Antibody edits against a DUF469 domain-containing protein

The starting design is an antibody Fv whose VH and VL loops both rest on a DUF469 domain-containing protein from Gammaproteobacteria. The structures and binding effects described here are plausible, but all are computed and none is measured.

Starting design: VH: EVQLVQSGAEVKKPGSSVKVSCKASGGTFRKLNISWVRQAPGQGLEWMGGIAPIYGTTNYAQKFQGRVTITADESTSTAYMELSSLRSEDTAVYYCARIPFITGIIFSWGQGTLVTVSS VL: NFMLTQPHSVSESPGKTVTISCTRSSGDIRLYEVYWYQQRPGSAPTTVIYRRDERPSGVPDRFSGSIDSSSNSASLTISGLKTEDEADYYCQSASFMEHQAVFGGGTKLTVL

Target: MSKPKSRRLQKKLYLGEFTEYGFMLSCSLGLESDQDFSKLLDQFISLIESRDLVMAGGGDKTQFEAFIWSAHRYGSATQEDIAVITAWFKALPSVDQLKVSELVDANYGVSF

Predicted structure:
Amino acid sequence: MSKPKSRRLQKKLYLGEFTEYGFMLSCSLGLESDQDFSKLLDQFISLIESRDLVMAGGGDKTQFEAFIWSAHRYGSATQEDIAVITAWFKALPSVDQLKVSELVDANYGVSF
Amino acid sequence: EVQLVQSGAEVKKPGSSVKVSCKASGGTFRKLNISWVRQAPGQGLEWMGGIAPIYGTTNYAQKFQGRVTITADESTSTAYMELSSLRSEDTAVYYCARIPFITGIIFSWGQGTLVTVSS
Amino acid sequence: NFMLTQPHSVSESPGKTVTISCTRSSGDIRLYEVYWYQQRPGSAPTTVIYRRDERPSGVPDRFSGSIDSSSNSASLTISGLKTEDEADYYCQSASFMEHQAVFGGGTKLTVL
Repeated sequence: MSKPKSRRLQKKLYLGEFTEYGFMLSCSLGLESDQDFSKLLDQFISLIESRDLVMAGGGDKTQFEAFIWSAHRYGSATQEDIAVITAWFKALPSVDQLKVSELVDANYGVSF
Repeated sequence: EVQLVQSGAEVKKPGSSVKVSCKASGGTFRKLNISWVRQAPGQGLEWMGGIAPIYGTTNYAQKFQGRVTITADESTSTAYMELSSLRSEDTAVYYCARIPFITGIIFSWGQGTLVTVSS
Repeated sequence: NFMLTQPHSVSESPGKTVTISCTRSSGDIRLYEVYWYQQRPGSAPTTVIYRRDERPSGVPDRFSGSIDSSSNSASLTISGLKTEDEADYYCQSASFMEHQAVFGGGTKLTVL
């Protein structure tokens, strides 16, 4: 039977009020060239930077997947961030099968 | 800070197997993604595979698929890497480590376990 | 799958600046986190750069990381080079879609 961790320990372990939340996104892309994918990526990077977000993921002209979280230590992505980014992808004609997760723990809830 | 402490050095014969342990402390074990990385003498770092206990998933580098098995025991906060059908070229230091894919959580390495394969 | 290519060795005099490259063979480097590790002889690796350009606590600010999308590469730059910087340096990244971690071949830094 474990006892509640102290606030100092929770901060050290990124738990409780110090939990950092992000979200996953994936889609199929119907882009014709690698240059088109690079242009899409430029635009998306500008968007997430404008919201103080960072990402890691993978993709090419046929598919895209990313985990998106806050650029600030102990910060979190928000439901508004999910909504804005979802709308941005839905407006692109080349995007299909868009899936966007709920908020998940960025430090413990993402593997591979 | 998560600390990773590995089992001691081993000397093995070709054709046998080795199982190296990696005990975690200072964190919640189930939430730790643990990878195994080896380094042959004078060579670079080579990722072998990893386990995410919270999801019950393992992933292996293609080179080691079929010879490596990575497991975790939550009751002892210990991960294991077993490498079978050992050859002389498997002589290396084997590290357990938290190898990040996506997040920037603080990175920990075990001290390394030397496995020597010789007849 | 992809490879990370590093120069086998570099050397430079104390007080000077050295740059170690890490070129990704496929996949746009902007989609992937890049980590840099220092390994002194007989020791486990330690992280000197994470998330492309961030330093863990205790790493001197003369260590810096960057990426260059035109060459699809990351770089570790060490300014004000000191004899204690003599070590092997590895870059590491991931294939998010294939659930694989990949290390570069390593670069031996000699401080003359």

Numbering is sequential along each chain. Binder residues carry VH or VL, and all others are the target's. VH mainly covers the target's terminal loop, Asn107 to Phe112. VL lies across the strands around Gly57 and reaches a helix bearing Leu41, Asp42 and Ile45. Each candidate is built on the current lead, initially this design, and compared with it.

1. What happens with VH Thr28Arg/VL Arg30His? The result is a large predicted loss, and the starting design stays. VL Arg30 forms a salt bridge with Asp42 and leans on Ile45, while VH Thr28 only grazes Lys5. Histidine, shorter and mostly uncharged, probably cannot replace that bridge, but the candidate has no reliable modelled placement from which to read new contacts.

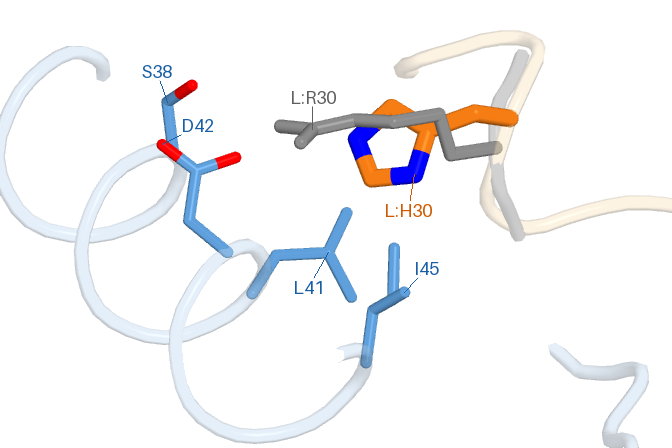
VL Arg30His, overlaid on the earlier pose, with the old side chain gray, the new one orange and target Leu41, Asp42 and Ile45 blue. The close-ups each come from a single predicted structure, whose polar contacts are dashed; a bond that most other predictions lack is treated as absent in the text.

2. How does VL Arg30Phe/VL Arg51Met fare? It is computed to be strongly unfavorable and is dropped. Again, the binder's placement is uncertain. Both edits remove a positive charge, one paired with Asp42 and one just brushing Trp69. Losing the salt bridge is a plausible cause, though either edit could contribute.

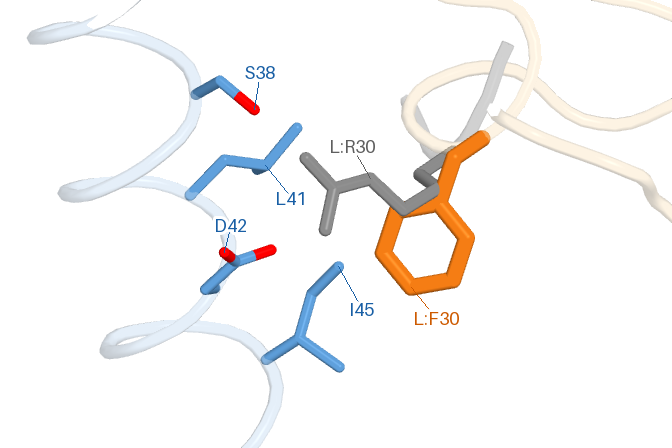
VL Arg30Phe, overlaid on the earlier pose, beside target Leu41, Asp42 and Ile45.

3. What follows from VH Ile102Tyr/VL Tyr32Gln? The modelled interface improves, and this becomes the current lead. VH Tyr102 keeps the isoleucine's contacts with Phe67 and Val110, trades Trp69 for Ala56, and hydrogen-bonds to the Ser111 backbone. VL Gln32 replaces simple packing against Gly57 with a hydrogen bond to its backbone. Nearby, VH Thr103 gains Phe67 and VH Ile105 gains Tyr14. Giving exposed backbone groups polar partners may explain the pair's benefit.

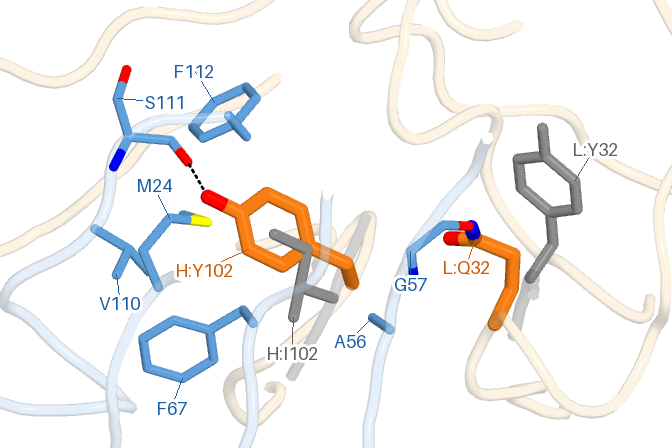
VH Ile102Tyr/VL Tyr32Gln with target Ala56, Gly57, Phe67, Val110 and Ser111.

4. Where does VH Phe101Pro/VL Leu31Met leave the design? The pair is predicted to be harmless but no real help, so it is not kept. VH Pro101 still touches Phe112 and adds Ser111. The flexible VL Met31 retains the leucine's contacts with Leu41, Met55 and Gly57 and extends to Gly58 and Phe64. Wider contact need not mean stronger predicted binding.

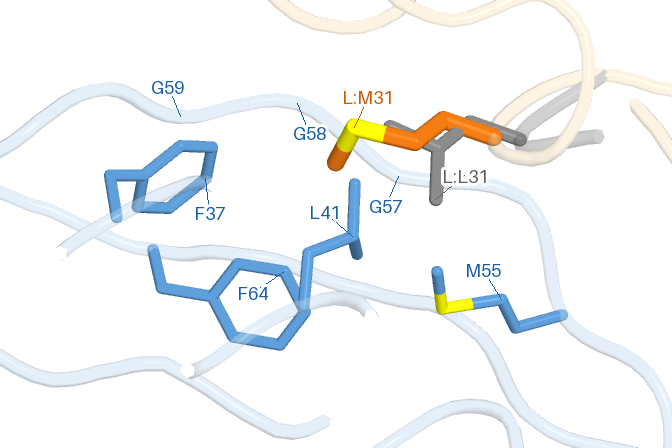
VL Leu31Met among target Leu41, Met55, Gly57, Gly58 and Phe64.

5. What does VH Tyr102Trp/VL Leu31Pro do? It brings a predicted loss, and the current lead stands. VH Trp102 holds Ala56 and Val110 but gives up Phe67 and the Ser111 hydrogen bond, so the larger ring may fit less well. VL Pro31 preserves the leucine's packing and backbone bond to Gly57, although its rigidity could carry a cost.

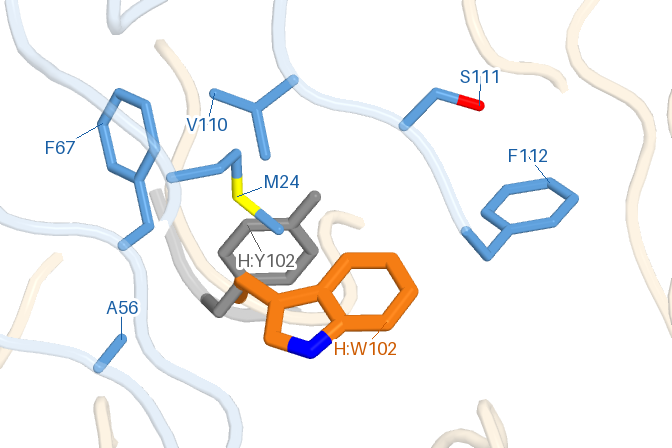
VH Tyr102Trp near target Ala56, Phe67, Val110 and Ser111.

6. How does VH Lys31Phe/VH Ile51Asn compare? By the model, it is less likely to bind and is set aside. VH Lys31 lies against Tyr108 and VH Ile51 skims Phe112, whereas neither replacement keeps a consistent contact. VL His99 also loses its hydrogen bond to the Phe112 backbone. Lysine's flexible chain may reach the tyrosine where a rigid ring cannot.

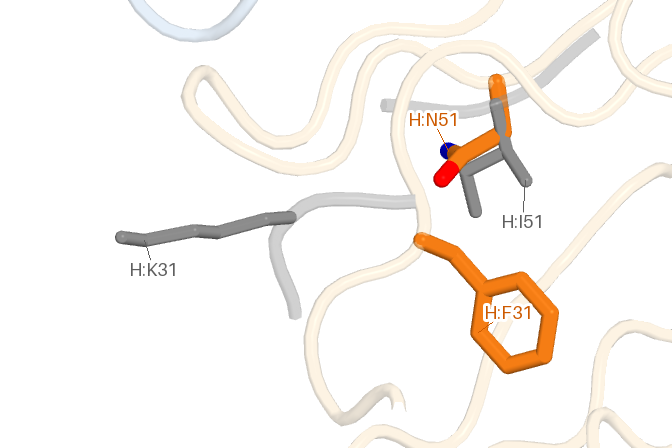
VH Lys31Phe/VH Ile51Asn, with the old binder overlaid on the new pose and no target residue near enough to draw.

7. What comes of VH Ile51Arg/VL Glu54Trp? Predicted binding is essentially unchanged, and neither edit is retained. VL Trp54 rests against Arg73, which the glutamate hardly reaches. VH Arg51 finds no lasting partner, and VH Asn33 loses Phe112. These changes may offset each other or simply matter little.

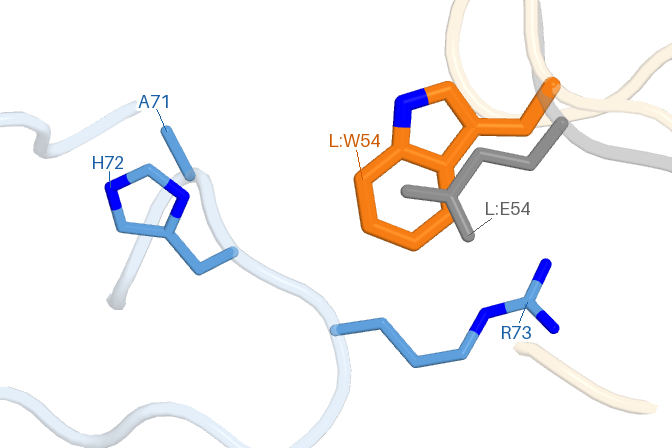
VL Glu54Trp alongside target Ala71, His72 and Arg73.

8. What is the effect of VH Phe107Trp/VL Phe96His? The edits are predicted to be harmful and are discarded. VL Phe96 spreads over Met24, Ala56, Gly57, Glu65 and Ala66, of which histidine keeps only Gly57. VH Trp107 loses the phenylalanine's contact with Leu13. The strand surface probably prefers a nonpolar ring, though both sites shed packing.

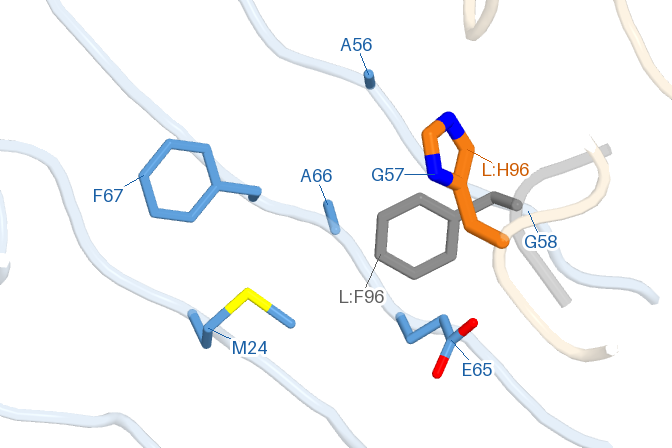
VL Phe96His with target Met24, Ala56, Gly57, Glu65 and Ala66.

9. How does VL Glu54Leu/VL Ser95Asp turn out? It yields a predicted gain and becomes the current lead. Neither new side chain steadily touches the target, and previously there is only VL Glu54's faint contact with Arg73. Elsewhere, VH Tyr102 gains Trp69, and VH Thr103 and VH Gly104 hydrogen-bond to Asn107. Meanwhile, VH Thr103 leaves Phe67 and Trp69, and VL His99 loses its Phe112 bond. The effect may be indirect, since contacts at the edited sites do not explain it.

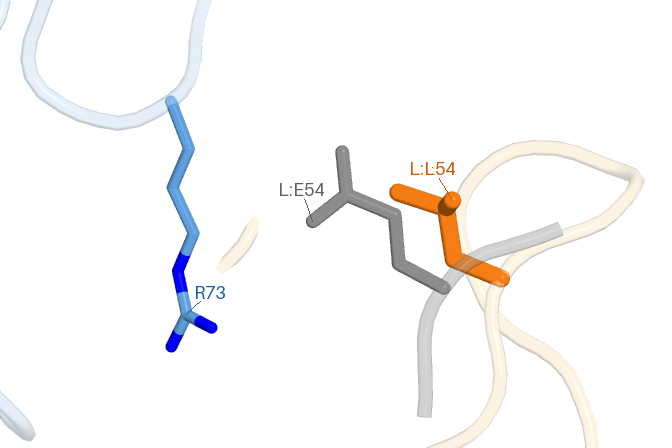
VL Glu54Leu with target Arg73.

10. What results from VH Tyr102Met/VH Ile105Leu? The modelled interface deteriorates, so the current lead remains. VH Met102 meets the same residues as the tyrosine: Ala56, Phe67, Trp69 and Val110. VH Leu105 keeps Tyr14, Asn107 and Tyr108 but loses Leu13, as does VH Phe107. Shape may matter at both sites, with a flat ring suiting the aromatic neighbors and isoleucine's branching suiting Leu13.

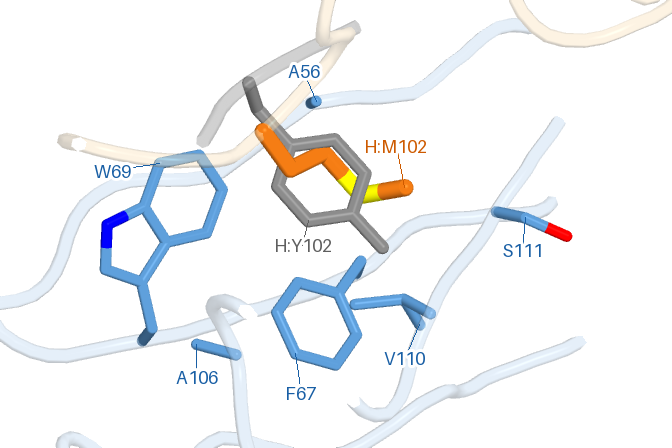
VH Tyr102Met among target Ala56, Phe67, Trp69 and Val110.

11. How does the design respond to VH Phe101Lys/VL Leu31Met? The pair is computed to be unfavorable and is not adopted. VH Lys101 still touches Phe112 and VL Met31 adds Gly58, while VH Ile105 loses Leu13. Since proline with the same VL edit is neutral in candidate 4, a charge beside Phe112 may be the difficulty, although that comparison involves an earlier lead.

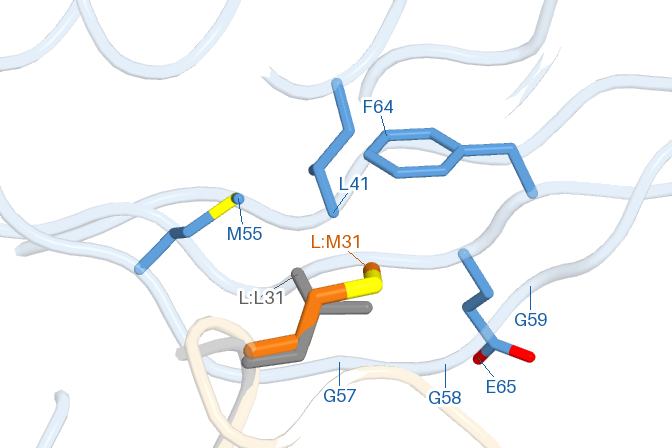
VL Leu31Met beside target Leu41, Met55, Gly58 and Phe64.

12. What about VL Arg30Phe/VL Arg51Glu? This candidate is far less likely to bind, by the model, and is rejected. In the current lead, VL Arg30 pairs with Asp42 and touches Ile45, while VL Arg51 pairs with Glu20 and touches Trp69. Neither replacement maintains a contact. Both salt bridges vanish, and the new glutamate may be repelled by Glu20.

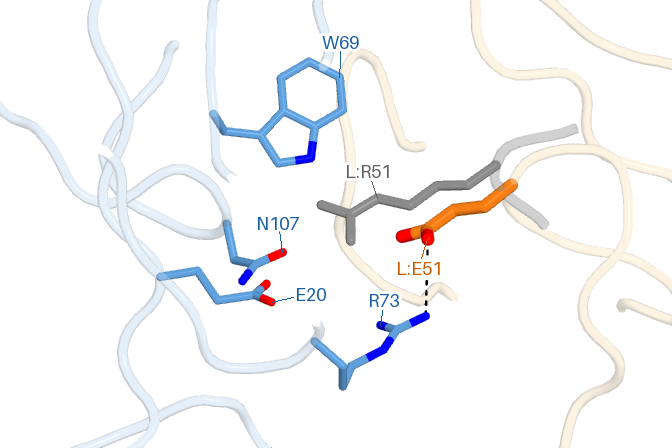
VL Arg51Glu near target Glu20, Trp69 and Arg73.

13. What does VH Leu32Phe/VL Ala101Met bring? A predicted loss follows, leaving the current lead in place. VH Phe32 touches Tyr108 just as leucine does, and VL Met101 has no stable contact where alanine grazes Phe112. VH Thr103 returns to Phe67 and Trp69, and both it and VH Gly104 lose their hydrogen bonds to Asn107. The added bulk may disturb that loop.

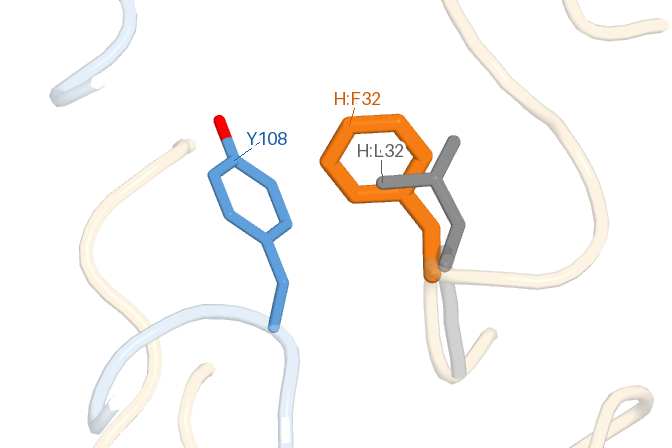
VH Leu32Phe next to target Tyr108.

14. How does VH Gly27Phe/VL Leu31Met perform? It is predicted to be helpful and becomes the current lead. VH Phe27 settles against Leu13 and Tyr108, where glycine makes no steady contact. VL Met31 exchanges Met55 for Gly58 and keeps the backbone bond to Gly57. VH Tyr55 gains a hydrogen bond to the Val110 backbone, while VH Thr103 loses its bond to Asn107. The new ring plausibly covers exposed hydrophobic surface, but neither edit is tested alone.

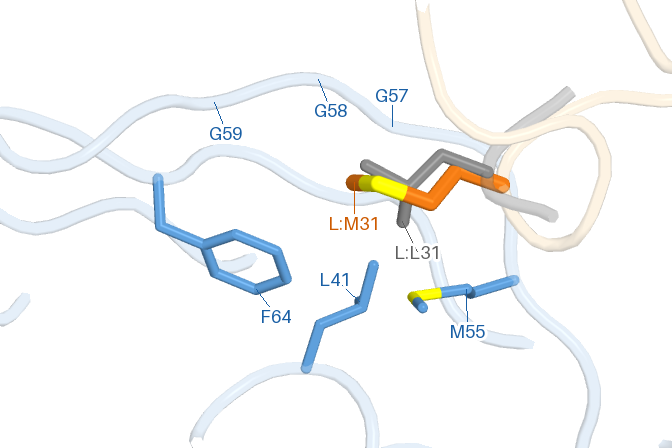
VL Leu31Met with target Leu41, Met55, Gly57, Gly58 and Phe64.

Candidate 14 is the best design overall, with a large predicted gain over the start. It carries VH Gly27Phe/VH Ile102Tyr and VL Leu31Met/VL Tyr32Gln/VL Glu54Leu/VL Ser95Asp.

Final design: VH: EVQLVQSGAEVKKPGSSVKVSCKASGFTFRKLNISWVRQAPGQGLEWMGGIAPIYGTTNYAQKFQGRVTITADESTSTAYMELSSLRSEDTAVYYCARIPFYTGIIFSWGQGTLVTVSS VL: NFMLTQPHSVSESPGKTVTISCTRSSGDIRMQEVYWYQQRPGSAPTTVIYRRDLRPSGVPDRFSGSIDSSSNSASLTISGLKTEDEADYYCQSADFMEHQAVFGGGTKLTVL

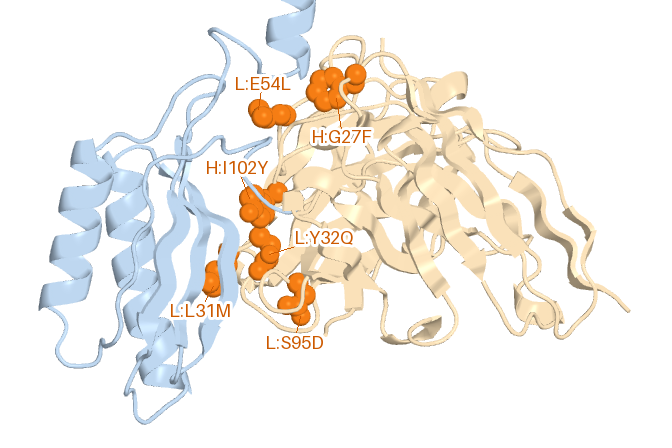
The final complex, with the target pale blue, the binder pale orange and side chains that differ from the start as orange spheres.

Because the edits come in pairs, preferences at single positions are inferences. The predictions favor arginines at VL positions 30 and 51, facing Asp42 and Glu20. Over the target's strands, they favor the rings of VL Phe96 and VH Tyr102, leucine or methionine at VL position 31, and VL Gln32 bonded to the Gly57 backbone. Around Leu13 and Tyr108, they favor nonpolar VH Phe27 and VH Ile105, with VH Lys31 alongside. VH Asn33, VH Tyr55 and VH Arg98 supply hydrogen bonds to the backbone of the terminal loop.

Above all, the predictions advise against replacing VL Arg30, an edit shared by every large loss. They also disfavor an acid facing Glu20, histidine at VL position 96, lysine at VH position 101, tryptophan or methionine at VH position 102, and added bulk that reaches no new target surface.